# Designing a nanobody against a bacterial MmcQ/YjbR family DNA-binding protein

Target sequence: MAIKRRNYDRGAKTIQPSDHLHTVRNLALSLPAVEEGTSYGTPAFRIKGKLLARLLEDGVTLVLRMDYETRDFLMQFDPDVYYITDHYRNAPYVLVRLSAVDPKELLEHLERAWRSCAPKKLLDGYSPSWSFESES

Starting nanobody, numbered sequentially: QVQLVESGGGVVQPGRSLRLSCAASGFTYGFAFMGWYRQAPGKQRELVASIRSVLGSANYADSVKGRFTISRDNSKNTMYLQMNSLKPEDTAVYYCAKLVLLGRSSKIYWGQGTQVTVSS

This is the structural model for those sequences.
């Protein structure tokens, strides 16, 4: 009886904002020296004080650090996942629809953001969980 | 070393179909997006369709939704664009493109283009 009731509640098809937070948290905190805090009242992830990502108040949108050129290409190639509002026009961030992004893809973006902010000693010791083309 | 080679363009009547192919070689990246752009004379190049390299999800411009289908065959390193119910306004040079994420930056690679002409 009790086990069936607990599993029934776990089996509900309603997607909660906390499910997205758990996904982002697990991925972001897998990166060396990344710390969780808050930004404007929502969860935020930083390395050495630099913001990598934060959740918006809706719990389903991630603000993710990204260079302007990469952001523009992703918004063009996959507008169902990536976008900005006017607020972010001149800030190096993209908005990510968490219900639509693949977690492996999200980790790759978080790793890229982390690389842009991490001190050299952490970069030298890091082996990514996925392959990427290194610049030569 | 990195190459994108388009084929399958031609001249067809309105309502007919064409299938474009884009063969990719020389890429060693694990994560990328691929897509088809087109450019008509005097117009800006525009994205027609895109597909993720891993997941296969696709995105389309509104003007081609329901008529064009992007797909890929990973075993052949080839992307396709099936173009049905062609209209004169689809006349353009079609370019294969691949967006590659490089560490902290990105690069888009372009093919040489293939002409599609839809006319009576």
């Amino acid at each position: 009886m009790a086990i069936k009731r607990r599993n029934y509640d776990r089996g509900a098809k309603t997607i909660q904002p906390s499910d997205h937070l758990h996904t982002v948290r697990n991925l972001a905190l897998s990166l060396p020296a990344v710390e969780e805090g808050t930004s404007y009242g929502t969860p935020a992830f930083r390395i050495k004080g630099k913001l990598l990502a934060r959740l918006l108040e809706d719990g389903v949108t991630l603000v993710l650090r990204m260079d302007y050129e990469t952001r523009d290409f992703l918004m063009q190639f996959d507008p169902d996942v990536y976008y900005i509002t006017d607020h972010y026009r001149n800030a190096p961030y993209v908005l990510v629809r968490l219900s639509a992004v693949d977690p492996k893809e999200l980790l790759e973006h978080l790793e890229r953001a982390w690389r842009s902010c991490a001190p050299k000693k952490l970069l030298d010791g890091y082996s990514p969980s996925w392959s990427f083309e290194s610049e030569s | 070393q990195v190459q994108l080679v388009e084929s399958g363009g031609g001249v067809v009547q309105p309502g007919r179909s064409l299938r474009l192919s884009c063969a990719a070689s020389g890429f060693t990246y694990g994560f990328a997006f691929m897509g088809w752009y087109r450019q008509a004379p005097g117009k800006q190049r525009e994205l027609v369709a895109s597909i993720r390299s891993v997941l296969g999800s696709a995105n389309y411009a509104d003007s081609v939704k329901g008529r064009f289908t992007i797909s890929r065959d990973n075993s052949k390193n080839t992307m396709y664009l099936q173009m049905n119910s062609l209209k004169p306004e689809d006349t353009a040079v079609y370019y294969c493109a691949k967006l590659v994420l490089l560490g902290r930056s990105s690069k888009i690679y372009w093919g040489q283009g293939t002409q599609v002409t839809v006319s009576s």

All structures here are predicted, and every shift in binding is a computational model's assessment of them rather than a measurement.

## S106F

The S106F variant, altered in CDR3, scores below the parent sequence. The serine hydrogen-bonds to target T70 and rests against it, whereas phenylalanine brings bulk and no hydroxyl. Either difference could matter, but the model cannot place this variant reliably.

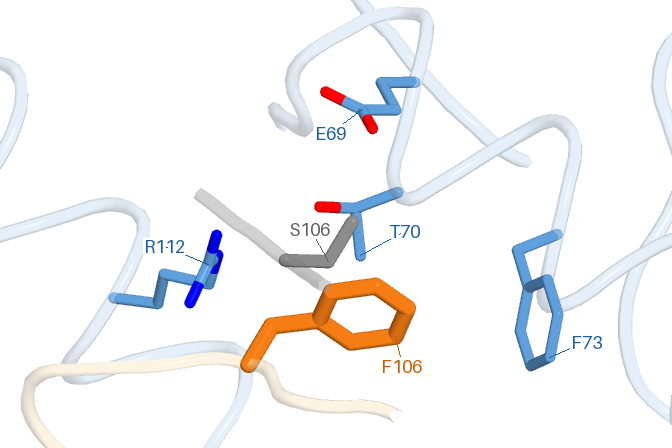
S106F beside target E69, T70, F73 and R112, with the old side chain gray, the new one orange and target residues blue. The close-ups each come from a single predicted structure, whose polar contacts are dashed; the description keeps to bonds found in a majority of the models.

## L99V

Shortening CDR3's L99 to valine is predicted to be deleterious. Leucine lies against the rings of target F73 and F77, on one face of a helix. Valine may fall short of them, although the new complex is too uncertain to confirm that.

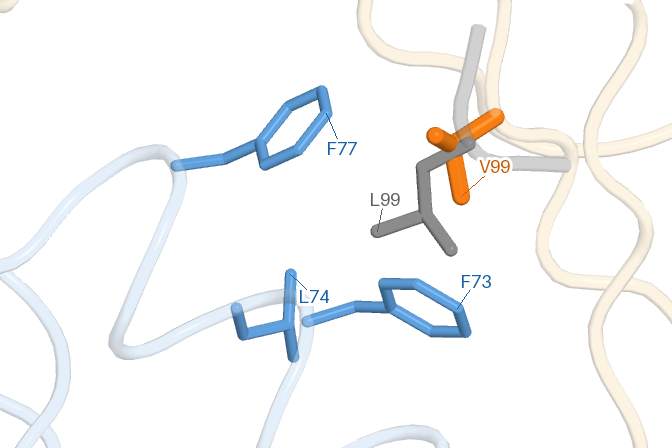
L99V with target F73, L74 and F77.

## F31H

In CDR1, F31H is predicted to be neutral and is not kept. Histidine retains phenylalanine's contacts with target E105 and E108, adds K104, and hydrogen-bonds to D102 and E108. Meanwhile, binder G103 loses its backbone hydrogen bond to target R112, which may offset these gains.

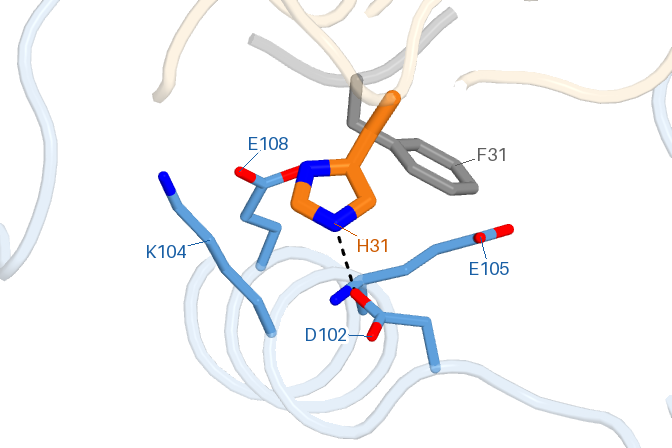
F31H near target D102, K104, E105 and E108, with the old binder superposed on the new pose.

## S50M

The framework change S50M comes out far behind in the prediction. Serine sits against target F77 and hydrogen-bonds to its backbone. Methionine's side chain cannot donate such a bond, a plausible cause, though there is no dependable structure to inspect.

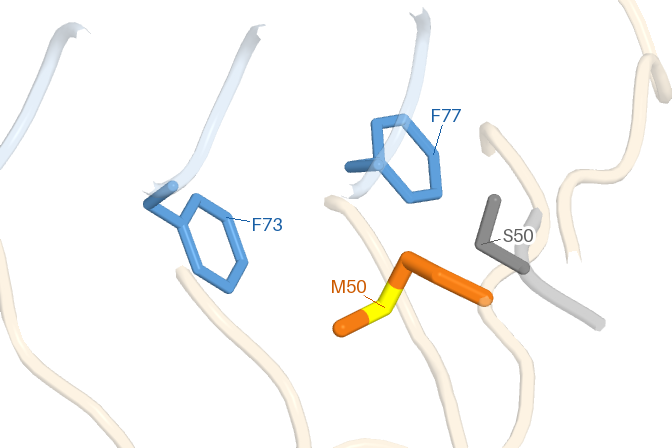
S50M with target F73 and F77.

## L99N

L99N underperforms in silico. Asparagine is about leucine's size, but its polar amide is probably a poor partner for target F73 and F77. How this variant would dock remains unclear.

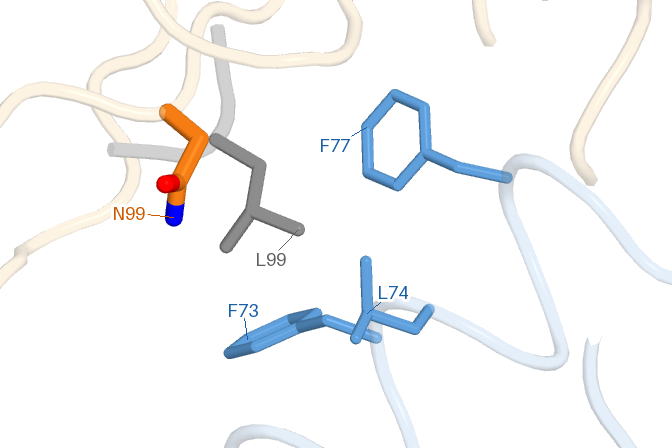
L99N by target F73, L74 and F77, with the variant overlaid on the earlier design's pose.

## L99I

L99I also scores below the parent sequence. Isoleucine is similarly hydrophobic but branches nearer the backbone, suggesting that target F73 and F77 select for shape too. Without a trustworthy pose, that stays an inference.

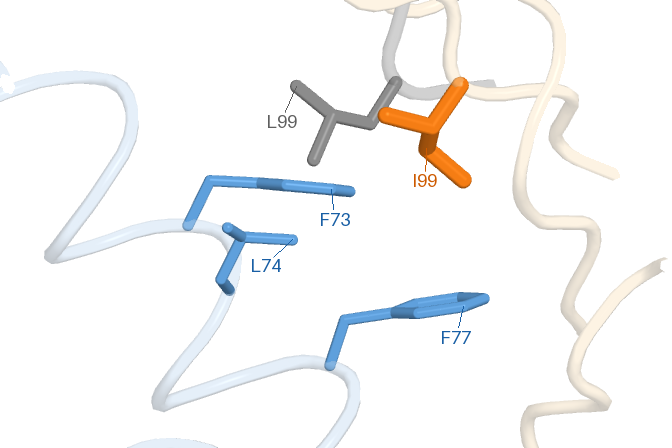
L99I alongside target F73, L74 and F77.

## F33G

Removing a CDR1 side chain with F33G is expected to reduce affinity. The phenylalanine touches target L74, F77 and E105. Glycine offers nothing to pack with and may loosen the backbone, but the model settles on no clear arrangement.

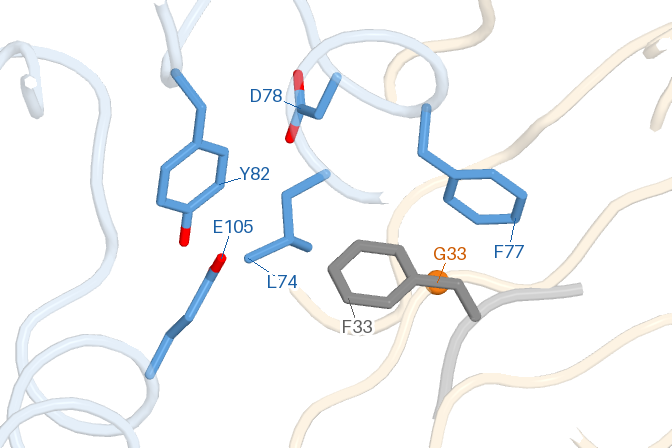
F33G amid target L74, F77, D78, Y82 and E105.

## S105G

S105G, in CDR3, comes out ahead in the prediction and becomes the parent sequence. Serine only grazes target D67, T70 and R112, and glycine just brushes the first two. The gains appear nearby: binder L101 meets target L74, and binder R104 hydrogen-bonds to the backbone of target R115. The backbone bond to target R112 also passes from binder G103 to L102. Glycine's conformational freedom probably lets the loop settle more comfortably.

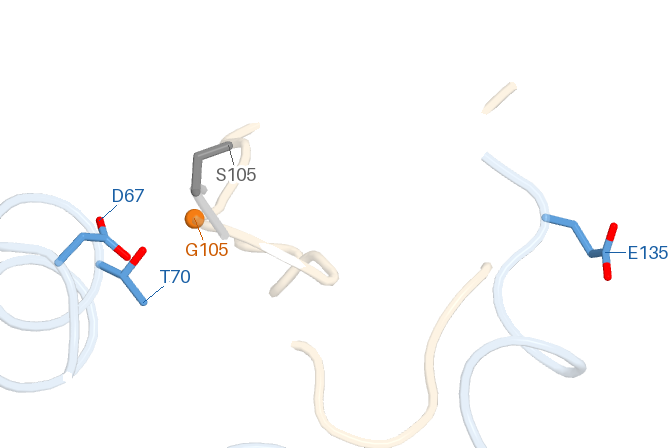
S105G with target D67, T70 and E135.

## F33A

F33A scores level with the new parent sequence, so phenylalanine stays. The ring now contacts target L74, F77 and D78, while alanine reaches only F77. Binder V54 picks up target D102, and binder R104 loses its bond to target R115. The ring seems dispensable here. Alanine's methyl group may supply something glycine lacks, though the two variants have different parent sequences.

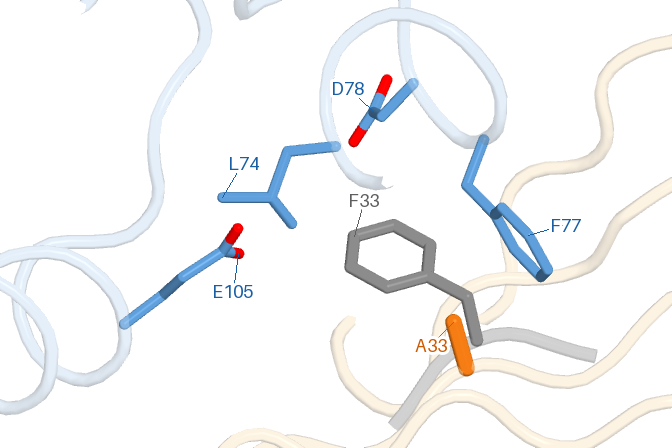
F33A near target L74, F77, D78 and E105.

## G103P

G103P is expected to enhance affinity and is carried forward with S105G. This CDR3 glycine hardly reaches target R112 and R115, whereas proline nestles against R115, W130 and F132. Binder K107 also gains a salt bridge to target E135, although binder L101 leaves target R112. Proline's compact ring suits aromatic neighbors and may also steady the loop.

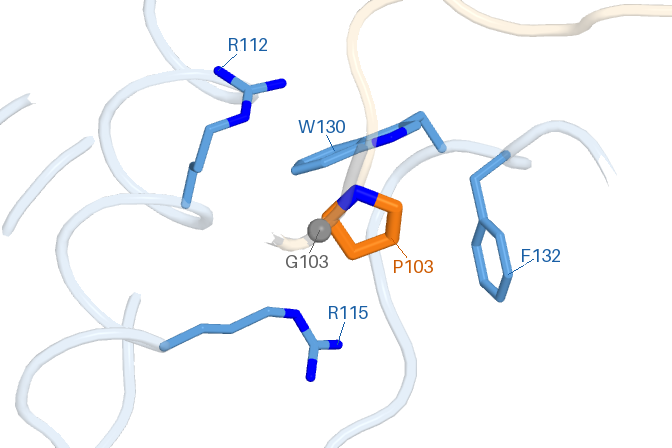
G103P among target R112, R115, W130 and F132.

## L99Y

With L99Y, the nanobody falls behind in the prediction. Tyrosine keeps the contacts with target F73 and F77, touches T70 and hydrogen-bonds to its backbone. However, binder S106 loses its packing and backbone bond with that same threonine, and binder P103 parts from target F132. The larger ring apparently gains its contacts at the expense of the rest of CDR3.

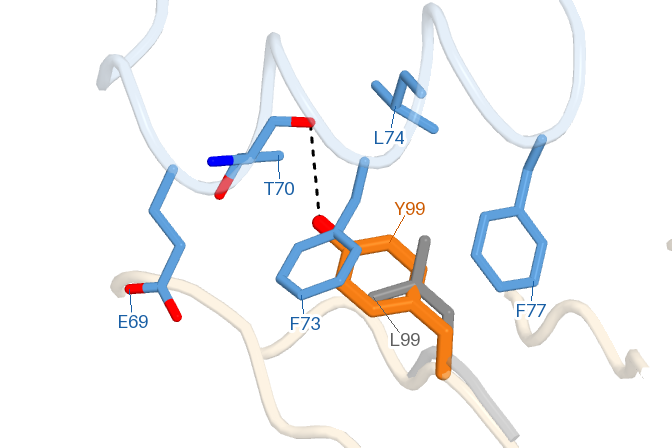
L99Y with target E69, T70, F73, L74 and F77.

## G105W

G105W scores far below the parent sequence. By now, the glycine's backbone hydrogen-bonds to target R112, which tryptophan merely skims. Contacts also shuffle elsewhere, with binder F31 losing target D102 and binder L99 replacing L101 against target L74. A bulky residue likely disfavors the loop shape that presents the backbone to the arginine.

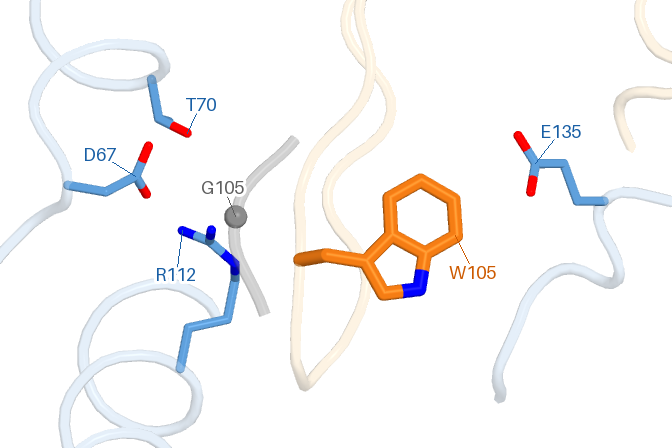
G105W beside target D67, T70, R112 and E135.

## P103W

P103W is predicted to be deleterious. Despite its size, tryptophan retains only target R115, giving up proline's contacts with W130 and F132. Binder L102 gains target E133 as binder T28 loses it. A compact fit seems to count for more here than hydrophobic area.

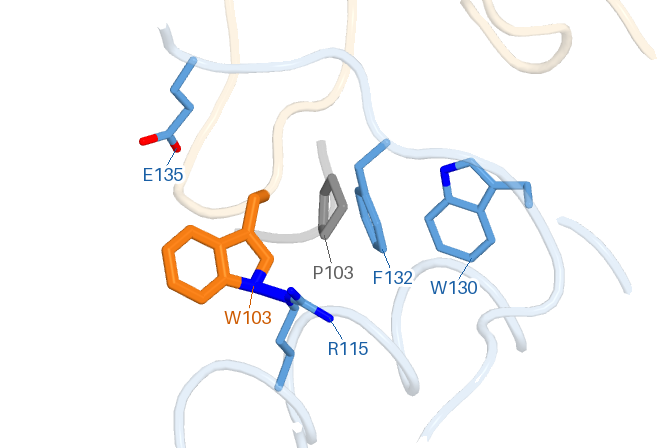
P103W with target R115, W130, F132 and E135.

## G105P

G105P underperforms by a wide margin in silico. The backbone bond to target R112 disappears and the nanobody shifts, taking its F31 away from target D102 and K104. A new bond from binder S106 to target R112 does not compensate. Proline restricts the backbone, and together with serine and tryptophan it suggests that this position benefits from angles most accessible to glycine.

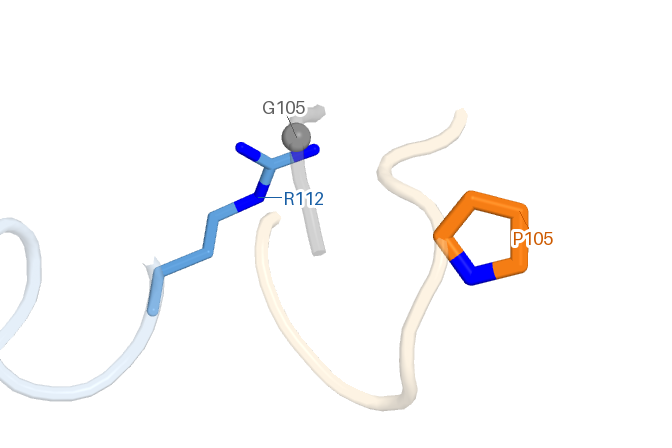
G105P and target R112, with the old binder superposed on the new pose.

## R104Y

The CDR3 change R104Y is predicted to be beneficial and joins the parent sequence. Arginine hydrogen-bonds to the backbone of target R115, while tyrosine lies against that residue instead. An aromatic ring is a good partner for arginine, and removing a positive charge may ease repulsion. Elsewhere, binder K98 gains a salt bridge to target E133, while binder R52 and L99 take over packing against target D78 and L74 from binder F33 and L101. The benefit may therefore be partly indirect.

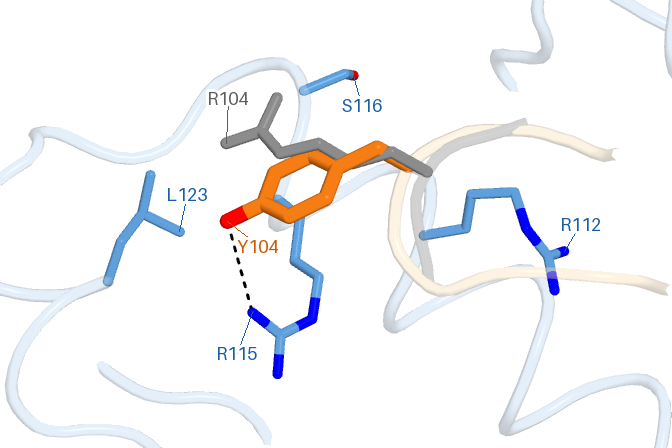
R104Y near target R112, R115, S116 and L123.

## S50K

S50K is expected to reduce affinity. Lysine preserves both the packing and the hydrogen bond with target F77 and adds a salt bridge to D78. Yet binder Y37 loses its bond to target Q76 and its contact with F77, and binder N59 leaves target P79. The long side chain seems to disturb its neighbors more than the new charge pair repays, and length may be methionine's problem too.

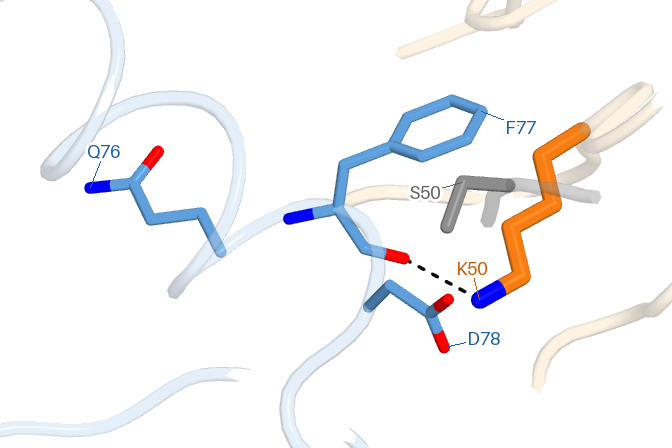
S50K with target Q76, F77 and D78.

## S106A

S106A comes out behind in the prediction. Alanine keeps the packing and backbone bond with target T70 but lacks the side-chain hydrogen bond. Among other rearrangements, the salt bridge from binder K98 to target E133 is lost. Since both a small and a large replacement score lower, the hydroxyl probably matters.

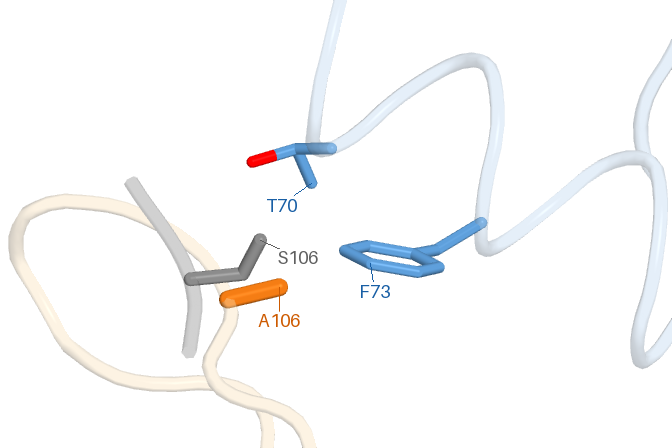
S106A beside target T70 and F73.

## The design with G103P, R104Y and S105G

The best design carries these three adjacent CDR3 changes. It scores far above the starting nanobody, and its interface is predicted with confidence.

Final sequence: QVQLVESGGGVVQPGRSLRLSCAASGFTYGFAFMGWYRQAPGKQRELVASIRSVLGSANYADSVKGRFTISRDNSKNTMYLQMNSLKPEDTAVYYCAKLVLLPYGSKIYWGQGTQVTVSS

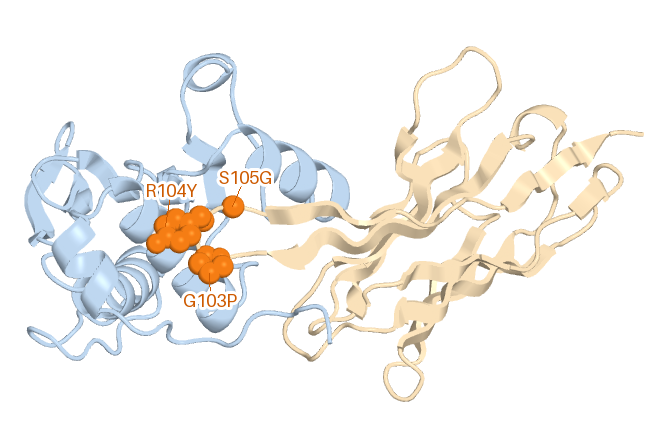
The whole final complex, with the target pale blue, the binder pale orange and side chains that differ from the start as orange spheres.

## What this target wants from a binder

The predictions favor a binder that covers target F73, L74 and F77 with hydrophobic side chains, here F33, L99 and I108. Binder position 99 prefers leucine over valine, isoleucine, asparagine and tyrosine. CDR1 is more forgiving, accepting histidine at 31 and alanine at 33, although glycine at 33 scores lower.

Around that patch, the model favors small hydrogen-bonding residues: binder S50 for the backbone of target F77, and binder S106 for target T70. Long side chains at 50 and loss of the hydroxyl at 106 are best avoided. Binder Y37, R52 and K98 add polar links to target Q76, D78 and E133, respectively, though no variant tests them directly.

Near target R112 and R115, the preferred CDR3 has a compact proline at 103, an aromatic tyrosine at 104 and a glycine at 105, with the backbones of binder L102 and G105 bonding to target R112. Tryptophan at 103 is disfavored, and tryptophan or proline at 105 strongly so. An extra hydrogen bond or salt bridge brings no predicted gain in the variants where histidine 31, tyrosine 99 or lysine 50 makes it while other binder residues lose their hold.